A proline on one of the target's strands was the landmark of this site, with side chains from all three CDRs of the starting nanobody gathered around it. The target was a DUF6593 domain-containing protein from an unclassified Peniophora. Every structure and outcome below was computed, so better and poorer describe predicted interfaces, not measured affinities.

Target sequence: MRLIFSSDYLTDTVLLDDQNRQIYATTSSTFERHTEVLKFGYEGPSNLATVNFHNWSPDTIVMGGQELEAKAYLGKPSWLSSRRVFTAANGTAYEWNPEAIGNTWTLSFLNGPEVGRSHSRSLGLIGPNKHPPYLEFSDDPRVLGSLDELVVTYVYLRIRQEKQRRNRRNNALQ

Starting nanobody: QVQLVESGGGLVQVGGSLRLSCVVSGSLSYPGLMGWYRQAPGKRREMVADILTAGYALYAGSVKGRFTISRDNAKKTSYLQMNNVKPEDTGVYYCRLLQTKDYWGQGTQVTVSS

In silico complex, binder last:
């Protein structure tokens, strides 16, 4: 299964399936302090989650009427790890893994095989054919049953990664 | 208190044009998805168009190429430009703002006459 981004801005995009149907969307406040993740249903979009980023307090995710601390929901296997582990509502445990270089994240079952991956935009200049950015997930029913949370966790992790990279650049310039 | 107020509804001839406006009033800390929805008598409310904060627009198949949604974030306003209207476009048009909370206007009547 693929979810194709309509833009390069993870903070303001639609996610489309292979039939160009709108499945999810994101929209964000000024300075990306709040990102809404929306899910499209028969009667249009609804709020799936709100991701709240903070400078001096823990980030939170509001989903299903509950506010969760992001660190509690997306744990690290060790305090130095860039990996994040969570258990979806269906009981399936996952691990998100960032590549050391670039923007790619891979998804695996916890202690299991890779079941998903992000793909950056290709302009078709070197390597694969031209394509927009997209998420790729296994058709395993456990993965498809977790799709809402996989999208929410991906959006959070990528935006947090971007904010941390920006902060490191700013600190290096001081 | 966030309120959505639609304007610009009324009577329009088949093939004519009409522009709807929706102004968001009250304290709003950030913009969200804005949209236009419509309901004909005896039918469910249906999506007409949605627009993201940065201007990416989505349309129902029945209005694509005829209607245009736009927004002015500084004025907290969305617009629906309705061109080449058909009798099927008759209904009450509702403005929507979707964030963590879901806000709806009271609606404005559009009637397409032959």
């Amino acid at each position: 299964m693929r979810l194709i981004f309509s833009s390069d801005y993870l903070t303001d995009t639609v996610l489309l399936d292979d039939q160009n149907r709108q499945i999810y969307a994101t929209t964000s406040s000024t300075f990306e302090r709040h990102t809404e993740v929306l899910k499209f249903g028969y009667e249009g979009p609804s709020n799936l989650a709100t991701v709240n980023f903070h400078n001096w307090s823990p980030d939170t995710i509001v989903m299903g009427g509950q506010e969760l601390e992001a660190k509690a929901y997306l744990g690290k296997p060790s305090w130095l790890s860039s990996r994040r582990v969570f258990t979806a509502a269906n009981g399936t445990a996952y691990e998100w893994n960032p590549e050391a270089i670039g923007n790619t994240w891979t998804l695996s079952f916890l202690n299991g095989p890779e079941v998903g991956r992000s793909h950056s935009r290709s302009l078709g200049l070197i390597g694969p054919n031209k394509h927009p950015p997209y998420l790729e997930f296994s058709d395993d029913p456990r993965v498809l049953g977790s799709l809402d949370e996989l999208v929410v966790t991906y959006v959070y992790l990528r935006i947090r990664q971007e904010k941390q990279r920006r902060n490191r650049r700013n600190n290096a310039l001081q | 208190q966030v309120q959505l107020v639609e304007s610009g509804g009324g009577l329009v001839q088949v093939g004519g044009s009409l522009r709807l406006s929706c102004v968001v009033s009250g304290s709003l800390s950030y913009p969200g998805l804005m949209g236009w929805y419509r309901q004909a008598p005896g039918k469910r409310r249906e999506m007409v168009a949605d627009i993201l904060t940065a201007g990416y627009a989505l349309y129902a198949g029945s209005v694509k190429g005829r209607f245009t949604i736009s927004r002015d974030n500084a004025k907290k306003t969305s617009y629906l430009q309705m061109n080449n209207v058909k009798p099927e476009d008759t209904g009450v048009y509702y403005c929507r703002l979707l964030q963590t909370k879901d806000y709806w206007g009271q609606g404005t009547q559009v009637t397409v006459s032959s």

Numbering runs sequentially along each chain, without an antibody scheme. The proline, target Pro45, touched binder Leu33, Asp50 and Leu98, and its backbone accepted a hydrogen bond from binder Arg96. CDR2 also covered target Asp12, Thr13 and Val14, while CDR1's Tyr30 lay against target Ser29, His34 and Glu36.

Pro31→Ser in CDR1 gave a predicted gain and was kept. The binder's proline had made no steady contact, whereas serine rested against target Ser29. Neighbouring Tyr30 lost its packing with target Ser29 and His34 and its hydrogen bond to Glu36. Removing proline's backbone constraint may have let the loop settle differently.

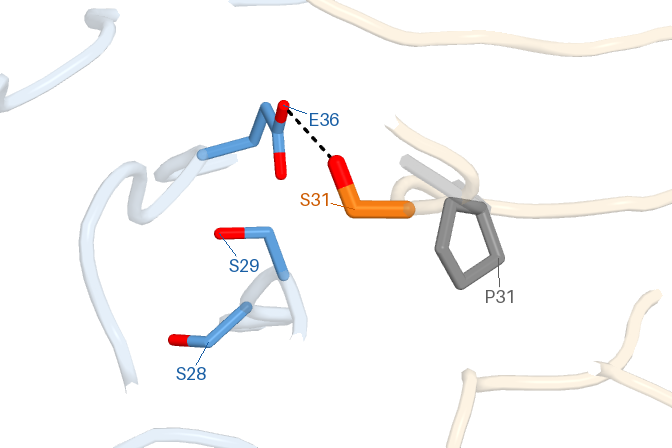
Pro31→Ser beside target Ser28, Ser29 and Glu36, with the old side chain gray, the new one orange and target residues blue. Throughout, dashed lines are the polar contacts of just the one model drawn; the text counts only contacts that most of the models share.

Ser29→His + Tyr56→Val + Arg96→Leu + Thr100→Tyr produced a large predicted loss against the best design so far. The mutant could not be placed reliably on the target. It had given up Tyr56's ring against target Ser6 and Val14, along with the side chains that hydrogen-bonded to target Pro45 and Thr50, but no single change could be blamed.

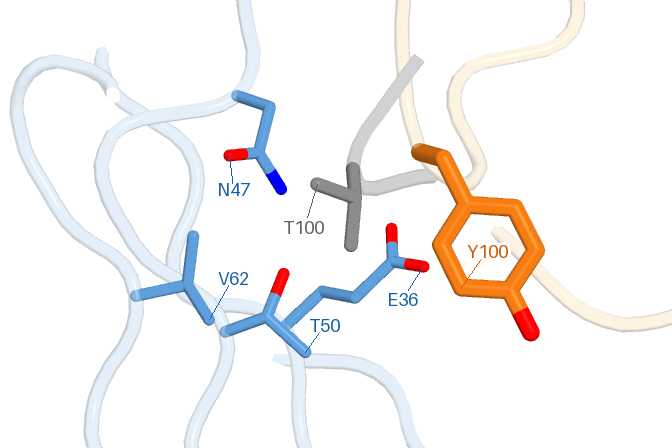
Thr100→Tyr with target Glu36, Asn47, Thr50 and Val62.

With Gln99→Thr in CDR3, the nanobody became a better predicted binder, and the change was carried forward. Both residues hydrogen-bonded to target Asn47 through their own backbone, so the contacts did not explain the gain. Threonine's branched side chain may have favored a suitable backbone shape.

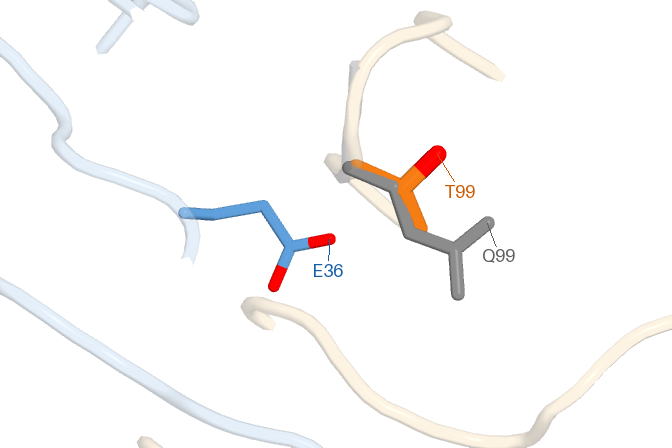
Gln99→Thr near target Glu36.

Tyr56→Leu in CDR2 left predicted binding about level and was not adopted. Tyrosine had touched target Ser6 and Val14, and leucine kept only Val14. The aromatic ring and its reach to Ser6 therefore looked dispensable.

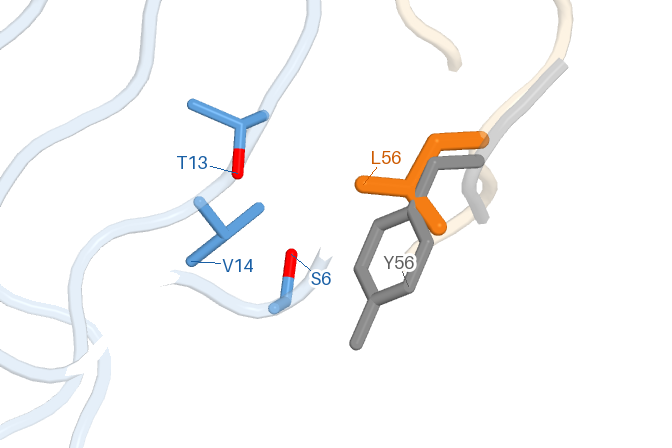
Tyr56→Leu with target Ser6, Thr13 and Val14.

Leu33→Gly + Arg96→Phe made a far poorer predicted binder, with no dependable binding pose. Glycine removed the CDR1 side chain that had covered target Leu38 and Pro45, and phenylalanine could not supply arginine's hydrogen bond to the Pro45 backbone. Both changes affected one patch, which suggested that it mattered without separating their effects.

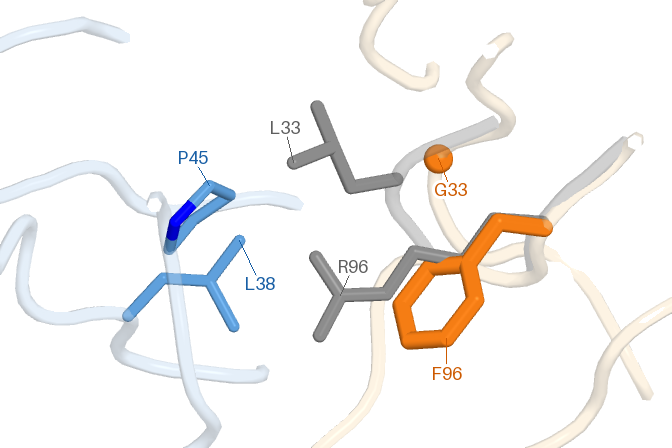
Leu33→Gly + Arg96→Phe laid onto the earlier design's pose, with target Leu38 and Pro45.

Ala54→Lys + Thr100→Ser brought a predicted gain and became the best design so far. In CDR2, lysine kept alanine's packing and backbone hydrogen bond with target Asp12 and also reached target Tyr9. In CDR3, serine lost threonine's hydrogen bond to target Thr50 and only grazed the surface. A long, positive side chain beside an aspartate was a plausible benefit, although neither change was tested alone.

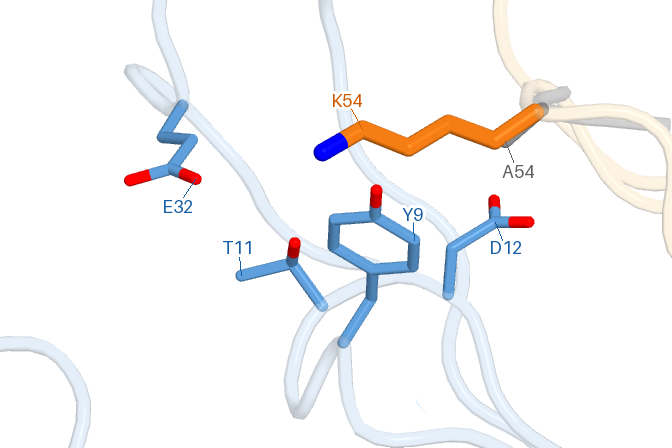
Ala54→Lys among target Tyr9, Thr11, Asp12 and Glu32.

Gly32→Glu in CDR1 led to a predicted loss and was dropped. Both residues only brushed target Thr27. Binder Ser31 gained packing against target Ser28, and binder Asp50 against target Pro45, so the contacts offered no clear reason. Lost glycine flexibility or added negative charge at a site with several acidic residues may have been the cost.

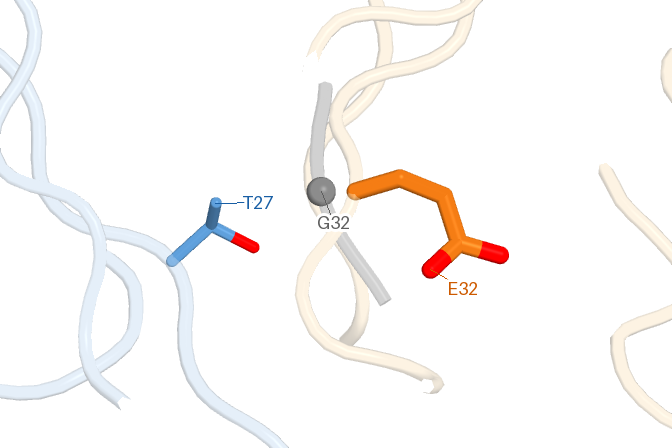
Gly32→Glu next to target Thr27.

The mutant Ser31→His + Gly32→Arg + Tyr56→Met + Leu98→Ala was a much poorer predicted binder. No convincing complex emerged, leaving only the old contacts as clues. Alanine cut back the CDR3 leucine that had lain across target Leu38, Pro45 and Ser46, while bulky residues replaced small ones near target Thr27 and Ser29. Lost packing and crowding were both possible causes.

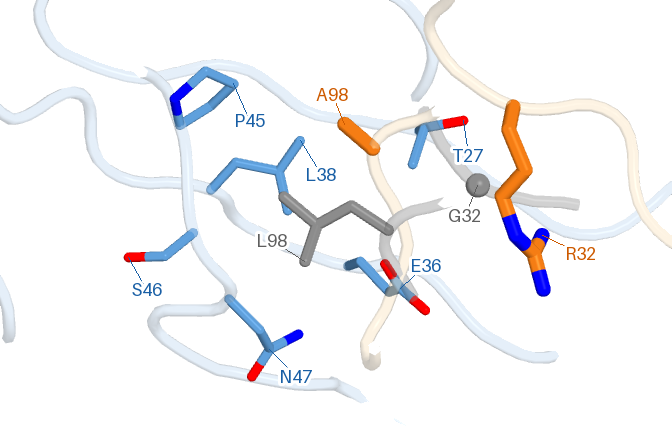
Leu98→Ala and Gly32→Arg with target Thr27, Glu36, Leu38, Pro45, Ser46 and Asn47.

Ser29→Leu in the binder's CDR1 made essentially no difference to the prediction and was set aside. Serine had no steady partner, and leucine merely skimmed target Arg33, probably burying too little surface to matter.

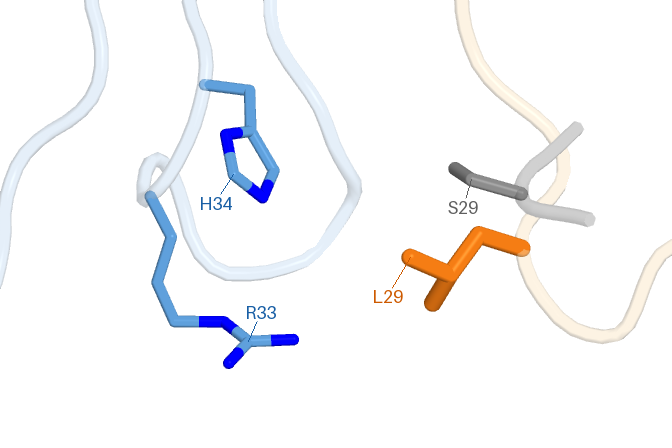
Binder Ser29→Leu near target Arg33 and His34.

Thr53→Arg in CDR2 was also about neutral in predicted binding, so threonine stayed. Arginine preserved the backbone hydrogen bond to target Asp12 but exchanged the bonds to target Thr27 for one to target Thr30. The trade appeared roughly even.

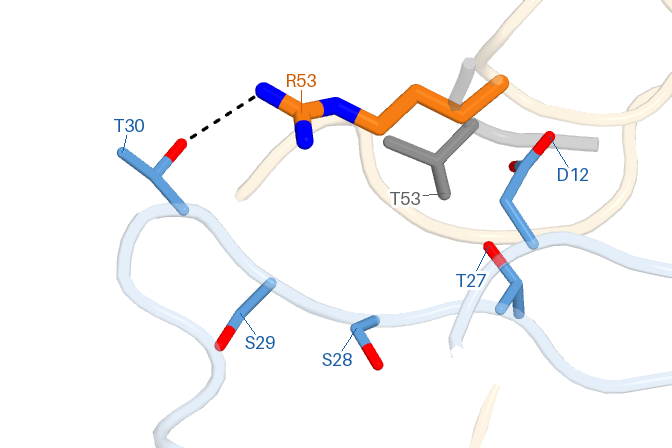
Thr53→Arg with target Asp12, Thr27, Ser28, Ser29 and Thr30.

Leu52→Lys caused a large predicted loss on its own. This CDR2 leucine had nestled against target Asp12, Thr13 and Thr27, and the lysine mutant had no trustworthy pose. Despite the nearby aspartate, the spot seemed to need nonpolar packing, perhaps because burying a charge there cost more than pairing it could repay.

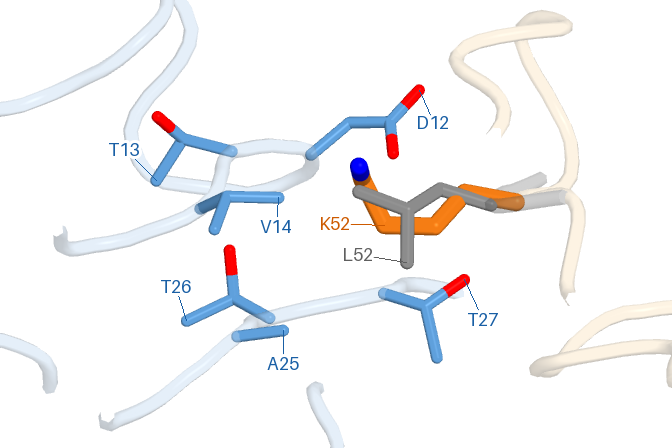
Leu52→Lys with target Asp12, Thr13, Val14, Ala25, Thr26 and Thr27.

After Lys54→His, the nanobody was a far poorer predicted binder. Histidine added hydrogen bonds to target Asp12 but lost target Tyr9, and binder Thr53 lost its bonds to target Thr27. CDR1 also rearranged its contacts, gaining hydrogen bonds to target Thr27, Ser28 and Thr30 while Ser31 stopped packing against target Ser29. The new bonds apparently did not make up for the disturbed neighbours or for lysine's reach and charge.

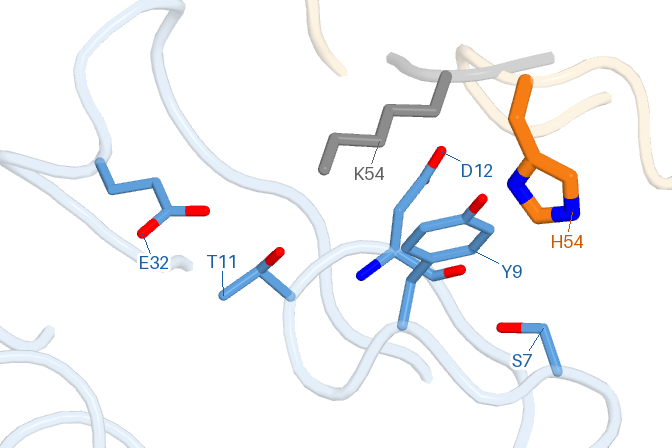
Lys54→His among target Ser7, Tyr9, Thr11, Asp12 and Glu32.

Leu28→Val + Ser29→Leu + Thr53→Asn + Tyr56→Leu yielded a predicted gain, and all four changes were kept. Binder Leu29 now lay against target His34. Asn53 retained the backbone hydrogen bonds to target Asp12 and Thr27, while its side chain bonded to the backbone of target Ser28 in place of threonine's bond to Thr27. Binder Ser31 gained a backbone bond to target Thr27.

Of the other changed residues, Leu56 touched the target only lightly, and position 28 had no steady contact before or after. Since the changes at 29 and 56 had each been neutral alone, Asn53 or an effect of the combination was a reasonable but untested explanation.

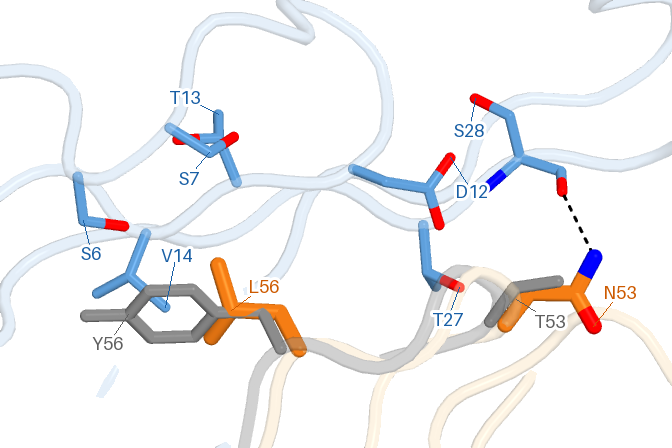
Thr53→Asn and Tyr56→Leu with target Ser6, Ser7, Asp12, Thr13, Val14, Thr27 and Ser28.

Leu56→Phe + Arg96→Lys came out as a predicted loss against the new best design so far. Phenylalanine restored packing against target Ser6 and Val14, and binder Ser31 gained a hydrogen bond to the backbone of target Ser29. Lysine, however, lost arginine's bond to target Pro45 and hardly reached it. An aromatic residue had been tolerated at 56 earlier, so the likelier cause was position 96, where positive charge alone seemed insufficient.

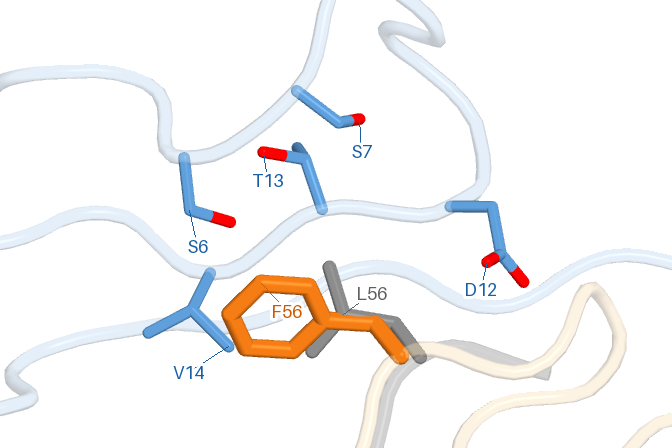
Leu56→Phe with target Ser6, Ser7, Asp12, Thr13 and Val14.

Leu52→Val + Lys54→Arg + Leu58→His + Leu98→Arg resulted in a large predicted loss, with no reliable placement on the target. It shortened Leu52, put a polar ring where Leu58 had met target Val14, Gln22 and Phe40, and put a charge where Leu98 had covered target Leu38 and Pro45. It also replaced Lys54, which by then formed a salt bridge with target Glu32. Disrupted nonpolar packing was a likely cause, though the changes could not be separated.

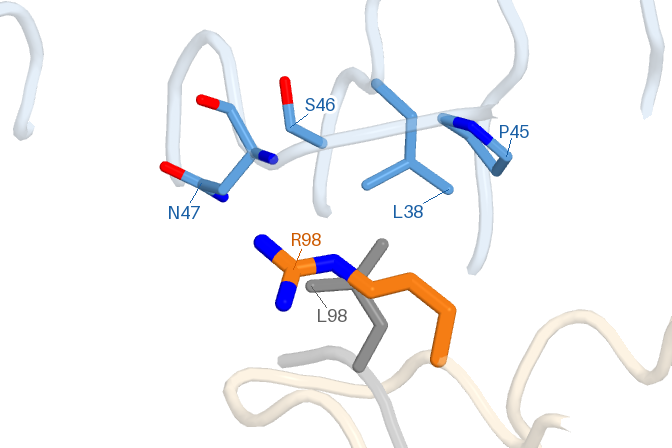
Leu98→Arg with target Leu38, Pro45, Ser46 and Asn47.

The best design overall carried Leu28→Val + Ser29→Leu + Pro31→Ser + Thr53→Asn + Ala54→Lys + Tyr56→Leu + Gln99→Thr + Thr100→Ser. It was a far better predicted binder than the start, with a confidently modelled interface.

Final nanobody: QVQLVESGGGLVQVGGSLRLSCVVSGSVLYSGLMGWYRQAPGKRREMVADILNKGLALYAGSVKGRFTISRDNAKKTSYLQMNNVKPEDTGVYYCRLLTSKDYWGQGTQVTVSS

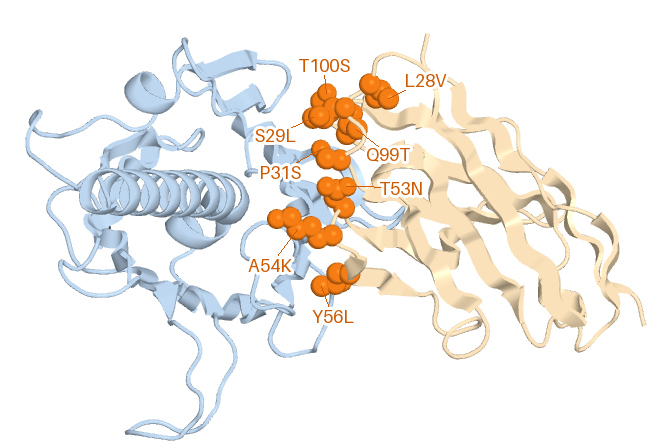
The whole final complex, with the target pale blue, the binder pale orange and side chains that differ from the start as orange spheres.

For this target, the predictions favored a binder that held two patches. Around target Leu38 and Pro45, they favored nonpolar Leu33 and Leu98, Arg96 reaching the proline's backbone, and Thr99 bonding through its backbone to target Asn47. Around target Asp12, Val14 and Thr27, they favored Leu52 and Leu58 for packing, a hydrogen-bonding residue such as Asn53, and Lys54 near the target's acidic Asp12 and Glu32. In CDR1, small Ser31 and Gly32 suited the surface, with Leu29 against target His34, while binder position 56 accepted either tyrosine or leucine.

The clearest things to avoid in the binder were lysine at 52, histidine at 54 and, less severely, glutamate at 32, each tested alone. The predictions also disfavored replacing Arg96 or swapping the leucines at 33, 58 and 98 for smaller or polar residues, though that evidence came only from mutants with several changes.